Edits to a minibinder against a bacterial YbjN domain-containing protein

The target is a bacterial YbjN domain-containing protein.

Target sequence: MSDDITVEVFRESAPAGLRWLVERGFSRARDLEKETPTMGTLVYRGKNVAFEFSFDARDQCIDAEVIKVERGSLRRNWDGGYSKDIYTHLVAAEGYRGSPMGSLSVHEFESKLDKAIAGWSSLLETAGSKLLSDSSESLG

Starting binder: MKKINLDPGEIYEKFLRQYEKFIKDADFKDFSRIIRIFRRSLFHLNAEIRESFEDEDEAWKYSRELVKVYLLLLREIKKKFKKKKKKKKKK

This is the structural model for those sequences.
């Protein structure tokens, strides 16, 4: 029996665990989100910093990236901007020394999707205070 | 309790060789998935390294080196993807 979730389930259910970002001033930017049969994203954008949560249905994994916002647009690395997974950024640019965190499999958690989203939220809440203040200073 | 005897230099070389082979043979249409697969492998290895050491400062030293390896690979992959994207548009 497969416990796999779909992109639709991810996009419908994951926002509940990310509402705290909206309360912190990062509005959901649906126009910047992607939905295909194999990939779905959620984007929460401030004036200078955005967070993107990605689900790949083929791998059943959730990734989280921080992206620099410039003039309302998301600036990604290969377009001359900045985007990096949140853990790597925190280690490299902000001195994070806590437990490593990478792509979070929904199959490795009880309450699967909710726990994977909570994992990224917990990393941000414990180590991401500068990013949560909507400061892109560490993003270059 | 098992301890993993991991040499950061060997880990770095292993990922470099996997990166070169993977990019040579891969379909760049799925570039972000390729990066995520490498990132997941690196983070699993990072977690094993951190569980192998009692001294958190020593474990963090290896974790930081692995993050640097990932950042170097990410930069190289992005350069090659950007170069291939430009050639594809000219055709």
């Amino acid at each position: 029996m497969s416990d796999d979730i779909t992109v639709e389930v991810f996009r419908e259910s994951a926002p509940a665990g990310l509402r705290w970002l909206v309360e912190r001033g990062f509005s959901r930017a649906r126009d910047l989100e992607k939905e295909t049969p194999t990939m779905g994203t959620l984007v929460y954008r401030g004036k200078n910093v955005a967070f993107e949560f990605s689900f790949d249905a083929r791998d059943q994994c959730i990734d989280a990236e921080v992206i620099k916002v410039e003039r309302g647009s998301l600036r990604r690395n290969w377009d001359g901007g900045y985007s990096k997974d949140i853990y790597t950024h925190l280690v490299a640019a902000e001195g994070y020394r806590g437990s490593p965190m990478g792509s979070l499999s929904v199959h490795e958690f009880e309450s699967k999707l909710d726990k994977a989203i909570a994992g990224w939220s917990s990393l941000l809440e414990t180590a991401g205070s500068k990013l949560l203040s909507d400061s892109s200073e560490s993003l270059g | 309790m098992k301890k993993i005897n991991l040499d950061p230099g060997e880990i770095y070389e292993k990922f470099l060789r996997q990166y070169e082979k993977f990019i040579k043979d891969a379909d760049f249409k799925d570039f972000s998935r390729i990066i995520r697969i490498f990132r997941r492998s690196l983070f699993h290895l990072n977690a094993e390294i951190r569980e192998s050491f009692e001294d958190e400062d020593e474990a963090w030293k290896y974790s930081r080196e692995l993050v640097k390896v990932y950042l170097l690979l990410l930069r190289e992959i992005k350069k090659k993807f950007k170069k291939k994207k430009k050639k594809k548009k000219k055709k």

All structures and binding effects described here are model predictions, not experimental findings.

1. The edit I37N, in the binder's second helix, is computed to be favorable. The starting design cannot be placed reliably on the target, whereas the variant can, with N37 grazing target D59. So light a contact hardly explains the gain. This design becomes the baseline.

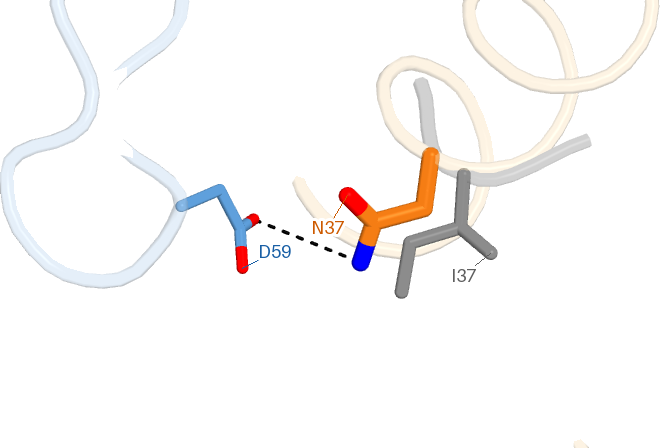
The I37N edit near target D59, with the old side chain in gray, the new one in orange and target residues in blue. Throughout, dashed lines are the polar contacts of just the one model drawn; the discussion ignores those that don't recur across predictions.

2. With N46Y, also in helix 2, the modelled interaction gets weaker. Binder N46 hydrogen-bonds to target Y87 and rests against target P100, but with tyrosine the binding position becomes uncertain. The ring may be too bulky for this spot. The baseline stays.

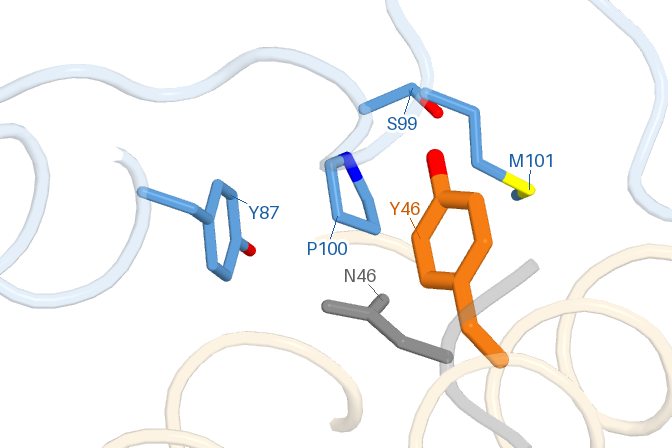
N46Y beside target Y87, S99, P100 and M101.

3. Together, S32K in helix 2 and F81Y in helix 3 give a predicted gain. Where serine had no lasting partner, the longer, positive K32 forms a salt bridge with E52 on a target strand. Binder R39 also gains a bridge to target D85. Position 81 stays off the interface, making lysine the likelier cause, though it is not tested alone. Both edits are kept.

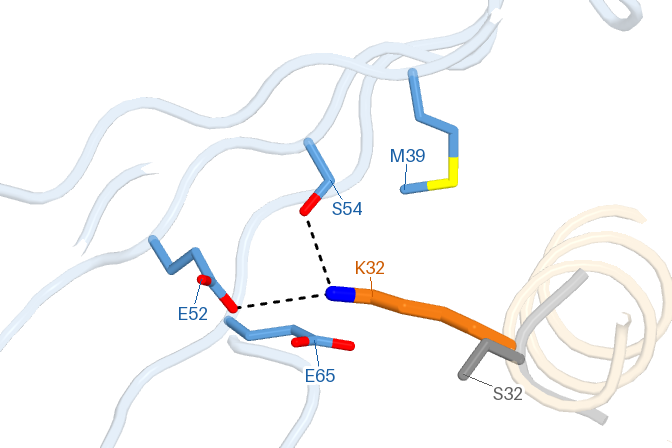
S32K with target M39, E52, S54 and E65.

4. The pair R33Q and L71Q scores below the baseline. Binder R33 bridges to target D59, despite lying near the like charge of target R58. The variant docks differently, with Q33 hydrogen-bonding to target D63 and S103, while in helix 3 Q71 loses leucine's faint contact with target A92. The arginine may help hold the original orientation. Neither edit is kept.

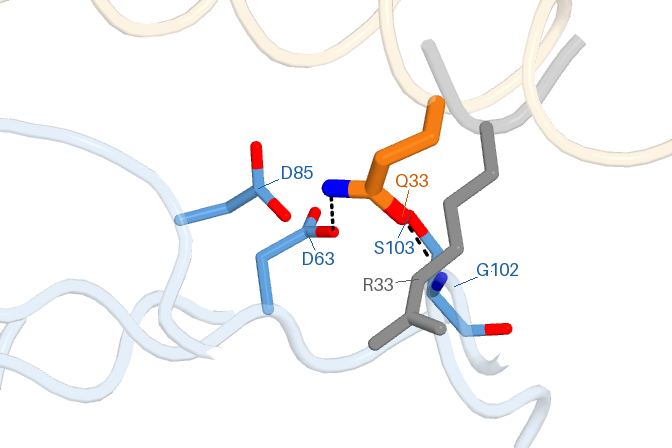
R33Q with target D63, D85, G102 and S103, the old binder overlaid on the new pose.

5. Making W60F in helix 3 is expected to hurt. The tryptophan lies across target V91, G95, Y96 and R97, where a helix runs into a loop. Phenylalanine keeps the loop contacts but misses V91, suggesting that the larger ring covers this patch better. W60 remains.

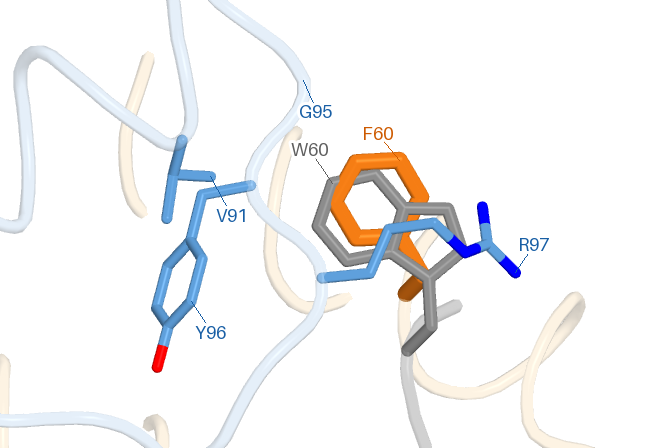
W60F against target V91, G95, Y96 and R97.

6. Combining N46M, R75D and K82G brings a large predicted gain. Binder M46 only brushes target Y87, giving up asparagine's hydrogen bond. In helix 3, position 75 has no steady partner before or after, and G82 loses lysine's bridge to target D79. Meanwhile, binder R39 and F43 settle against target G102, and R39 hydrogen-bonds to target S103. Better seating on that loop may explain the gain, but no single edit can be credited. All three enter the baseline.

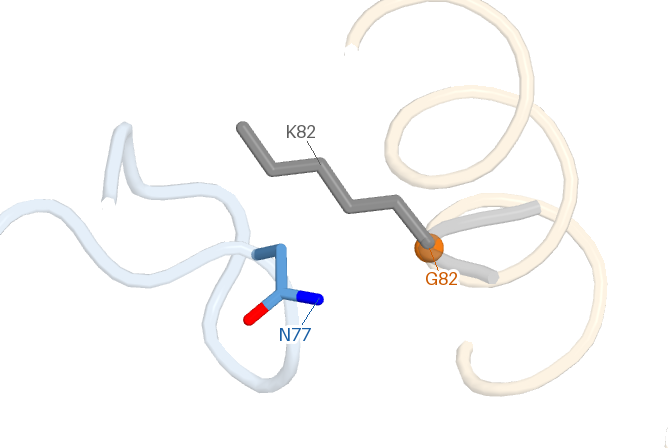
K82G near target N77, the old binder overlaid on the new pose.

7. The modelled interaction gets much weaker with F31V, R50W and E56Q. Binder V31 grazes target W78, W50 leans on target G98 and S99, and Q56 loses the backbone hydrogen bond that E56 made to target R97. The binder shifts, separating its R36 from target D59 and its R39 from target G102 and S103. The new contacts seem a poor exchange, and the edits are dropped.

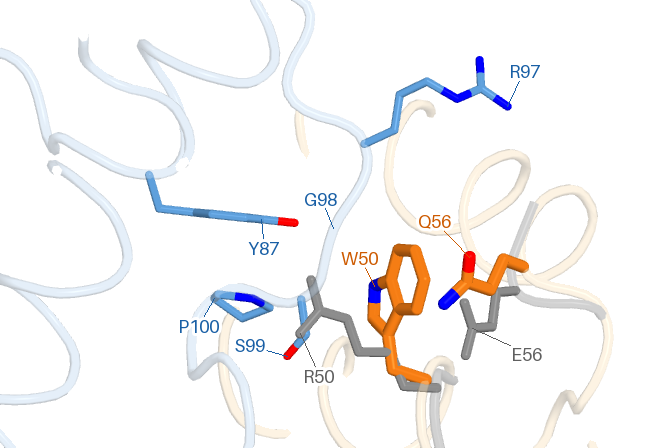
R50W and E56Q with target Y87 and R97 to P100, the old binder overlaid on the new pose.

8. Two helix 3 edits, Y70R and K78Y, are computed to be strongly unfavorable. In the baseline, binder Y70 rests on target T88, while K78 lies along target N77 and hydrogen-bonds to the backbone of target S83. The variant has no dependable placement. Either loss could be responsible, and both edits are discarded.

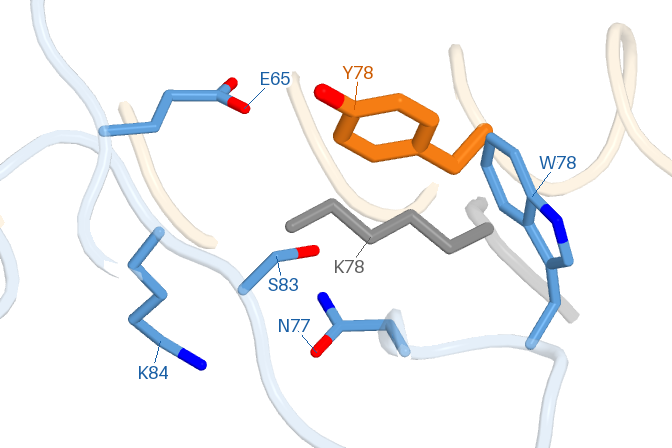
K78Y among target E65, N77, W78, S83 and K84.

9. A large predicted loss follows V67M and G82Y in helix 3. Binder V67 fits against T88 and V91 on the target helix. Methionine also reaches target Y87, and the binder's new Y82 hydrogen-bonds to the backbone of target W78. However, binder R39, W60 and R64 lose their packing on target G102, G95 and V91, respectively. The added bulk may prop the surfaces apart, and the baseline stands.

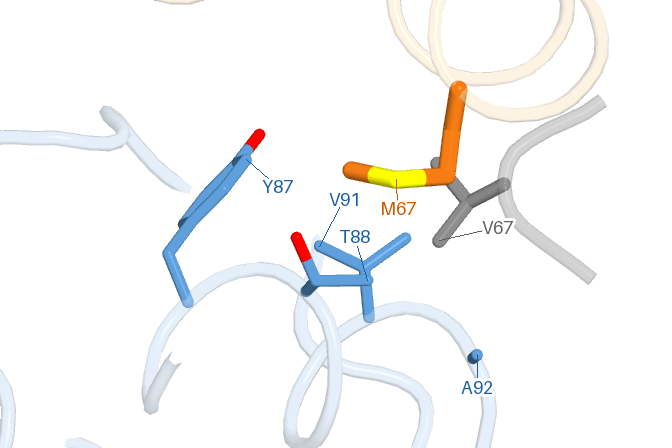
V67M facing target Y87, T88, V91 and A92.

10. D57E, in helix 3, leaves predicted binding about the same. Either acid forms a salt bridge with target R97, whose flexible side chain presumably accommodates the difference in length. D57 is retained.

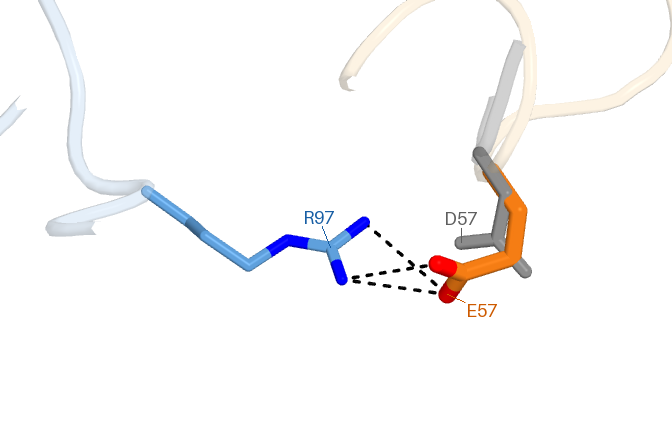
D57E opposite target R97.

11. The edits K32F and K85V score roughly level with the baseline. Binder F32 keeps lysine's contact with target M39 but loses its hydrogen bond to target S54 and its bridge to target E65. Binder K78 picks up E65, perhaps compensating. V85 gives up only a glancing contact with target W78. Neither edit is adopted.

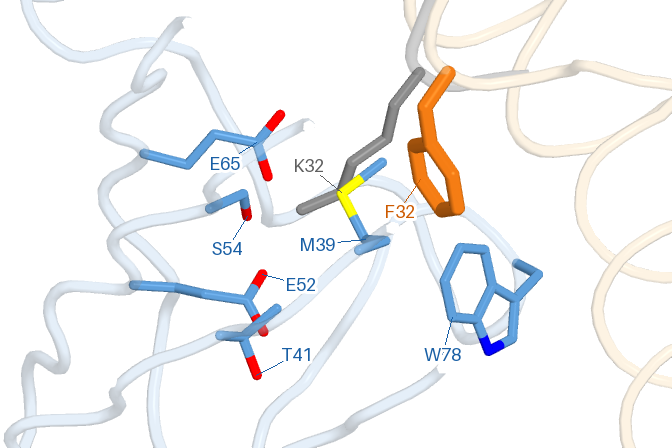
K32F with target M39, T41, E52, S54, E65 and W78.

12. G9K, R39K and K78R together are computed to be about neutral. Position 9, in helix 1, makes no stable contact either way. Binder K39 preserves the bridges to target D63 and D85, though not arginine's contacts with target G102 and S103. Binder R78 still hydrogen-bonds to the backbone of target S83. Conserving charge appears sufficient in this combination, and the baseline is unchanged.

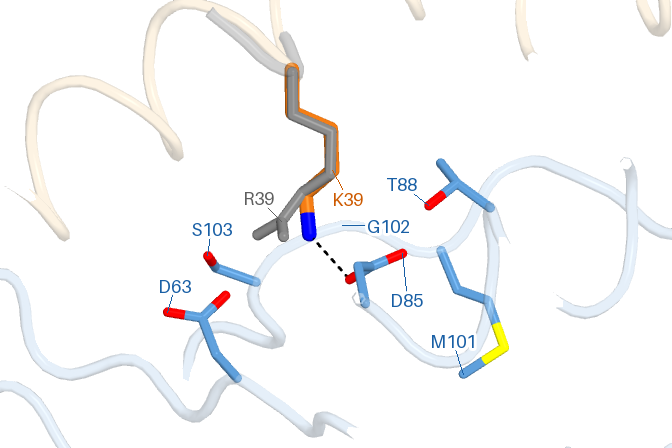
R39K with target D63, D85, T88 and M101 to S103.

13. The combination of K32L, F43S and K85N is expected to hurt greatly. Binder F43, in helix 2, normally nestles against target Y87, P100, M101 and G102, and the variant cannot be positioned with confidence. Since trial 11 tolerated replacing both lysines, losing this ring is the likeliest cause, although it is not isolated. The edits are rejected.

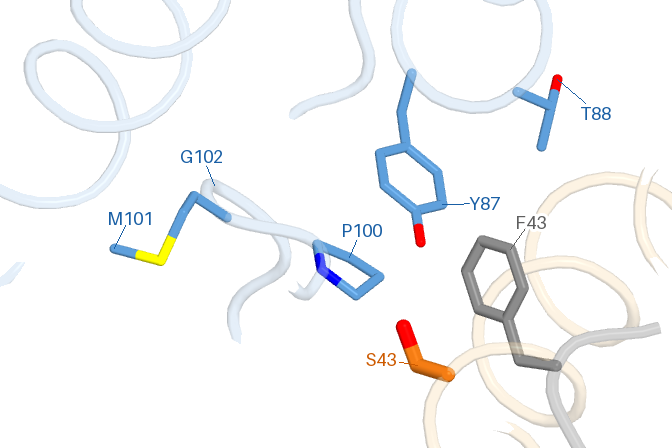
F43S beside target Y87, T88 and P100 to G102.

14. With R33F and Y70D, the design scores far below the baseline. Binder F33 lies against target R58 without charge repulsion, but cannot bridge to target D59. Binder D70 replaces ring packing on target T88 with a hydrogen bond. The binder moves, and its R39 loses target D63 and D85. Disrupting those charge pairs probably outweighs the local benefits, and neither edit is carried forward.

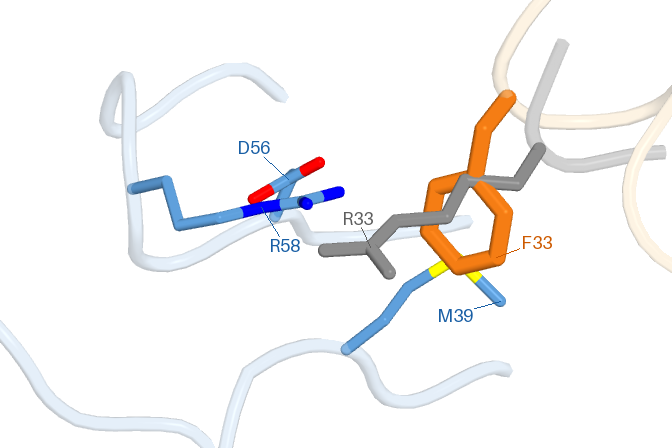
R33F near target M39, D56 and R58, the old binder overlaid on the new pose.

15. D30Y, L42G and E56Q produce a large predicted loss, with no reliable docking. Binder D30, in the loop before helix 2, had bridged to target R58, which tyrosine cannot do. Binder L42 only skimmed target T88, but glycine may destabilize its helix. E56Q recurs from trial 7, again at a residue whose backbone bonds to target R97. The causes cannot be separated, and the baseline holds.

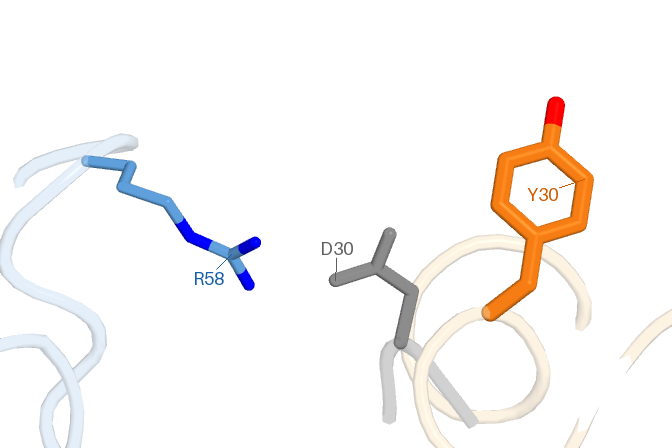
D30Y near target R58, the variant overlaid on the earlier design's pose.

16. With F31L and L71H, the modelled interaction gets stronger. Position 31 has no steady contact before or after. Binder H71 keeps leucine's packing on target T88, adds a hydrogen bond to it and reaches target K84, which binder L74 and D75 now engage too. A ring that both packs and hydrogen-bonds plausibly suits this partly polar patch, though F31L may contribute. Both edits join the baseline.

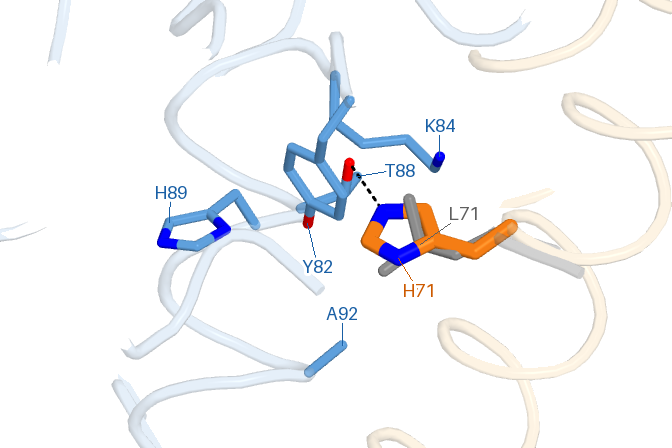
L71H with target Y82, K84, T88, H89 and A92.

17. Introducing R33G and R36A in helix 2 is computed to be unfavorable. Binder R36 bridges to target D56, D59 and D63 and hydrogen-bonds to target S103, while R33 also pairs with D59. Neither small replacement holds a contact, and binder D30 loses target R58. The acidic cluster appears to need long, positive side chains, so the arginines stay.

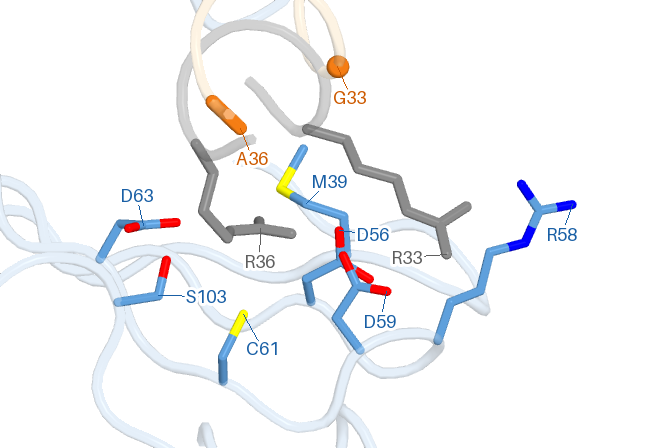
R36A and R33G with target M39, D56, R58, D59, C61, D63 and S103.

18. K29A with R39K is expected to hurt. In the binder loop, A29 just reaches target R58, where lysine had no steady partner. Binder K39 keeps the bridges to target D63 and D85 but loses target G102, and binder L74 and D75 disengage from target K84. R39K was tolerated in trial 12, so the loss may reflect K29A or the changed background. The edits are not kept.

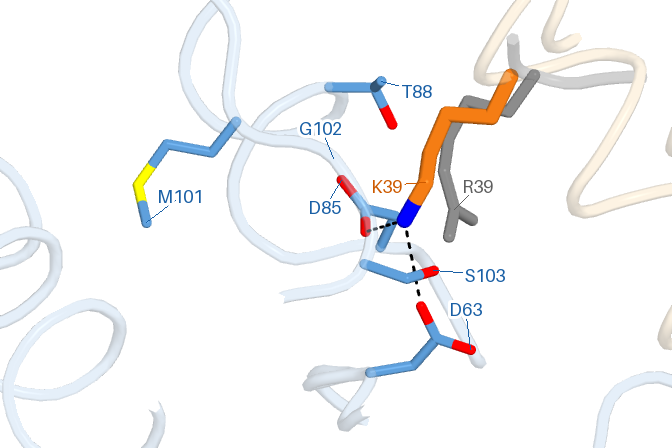
R39K among target D63, D85, T88, M101, G102 and S103.

The best design is that of trial 16, carrying F31L, S32K, I37N, N46M, L71H, R75D, F81Y and K82G. Its interface is confidently modelled, and its predicted binding is far stronger than that of the start.

Final binder: MKKINLDPGEIYEKFLRQYEKFIKDADFKDLKRIIRNFRRSLFHLMAEIRESFEDEDEAWKYSRELVKVYHLLLDEIKKKYGKKKKKKKKK

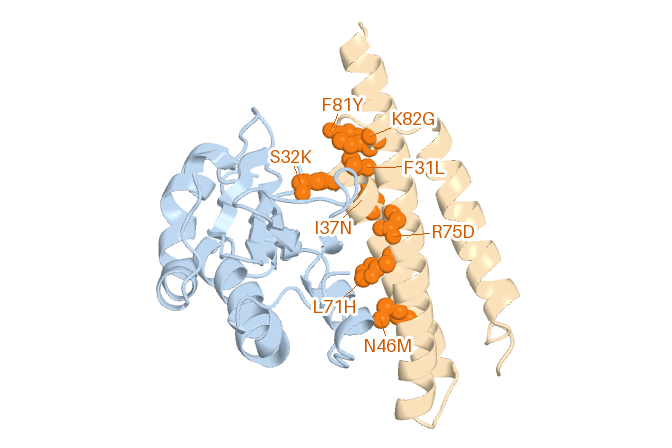
The final complex, with the target in pale blue, the binder in pale orange and side chains that differ from the start as orange spheres.

The predictions favor a positive face on binder helix 2, with R33, R36 and R39 meeting target D56, D59, D63 and D85. Binder K32 pairs with target E52 and E65, though it appears more replaceable. Acids at binder positions 30, 57 and 75 complement target R58, R97 and K84, and either acid serves at 57.

They also favor aromatic packing: binder F43 against target Y87 and the P100 to G102 loop, and W60 by target R97. Along the target helix, the preferred binder residues are a compact V67, a ring at Y70 and a hydrogen-bonding H71, with R64 reaching the backbone of target V91 and A92. A long, basic residue at binder position 78 reaches target S83.

The predictions argue against tyrosine at binder position 46 and a smaller ring at 60. Less certainly, because these edits came in groups, they disfavor removing the helix 2 arginines' charges, stripping the rings from 43 or 70, and adding bulk at 67 and 82. New contacts offer little predicted benefit when they displace the established ones.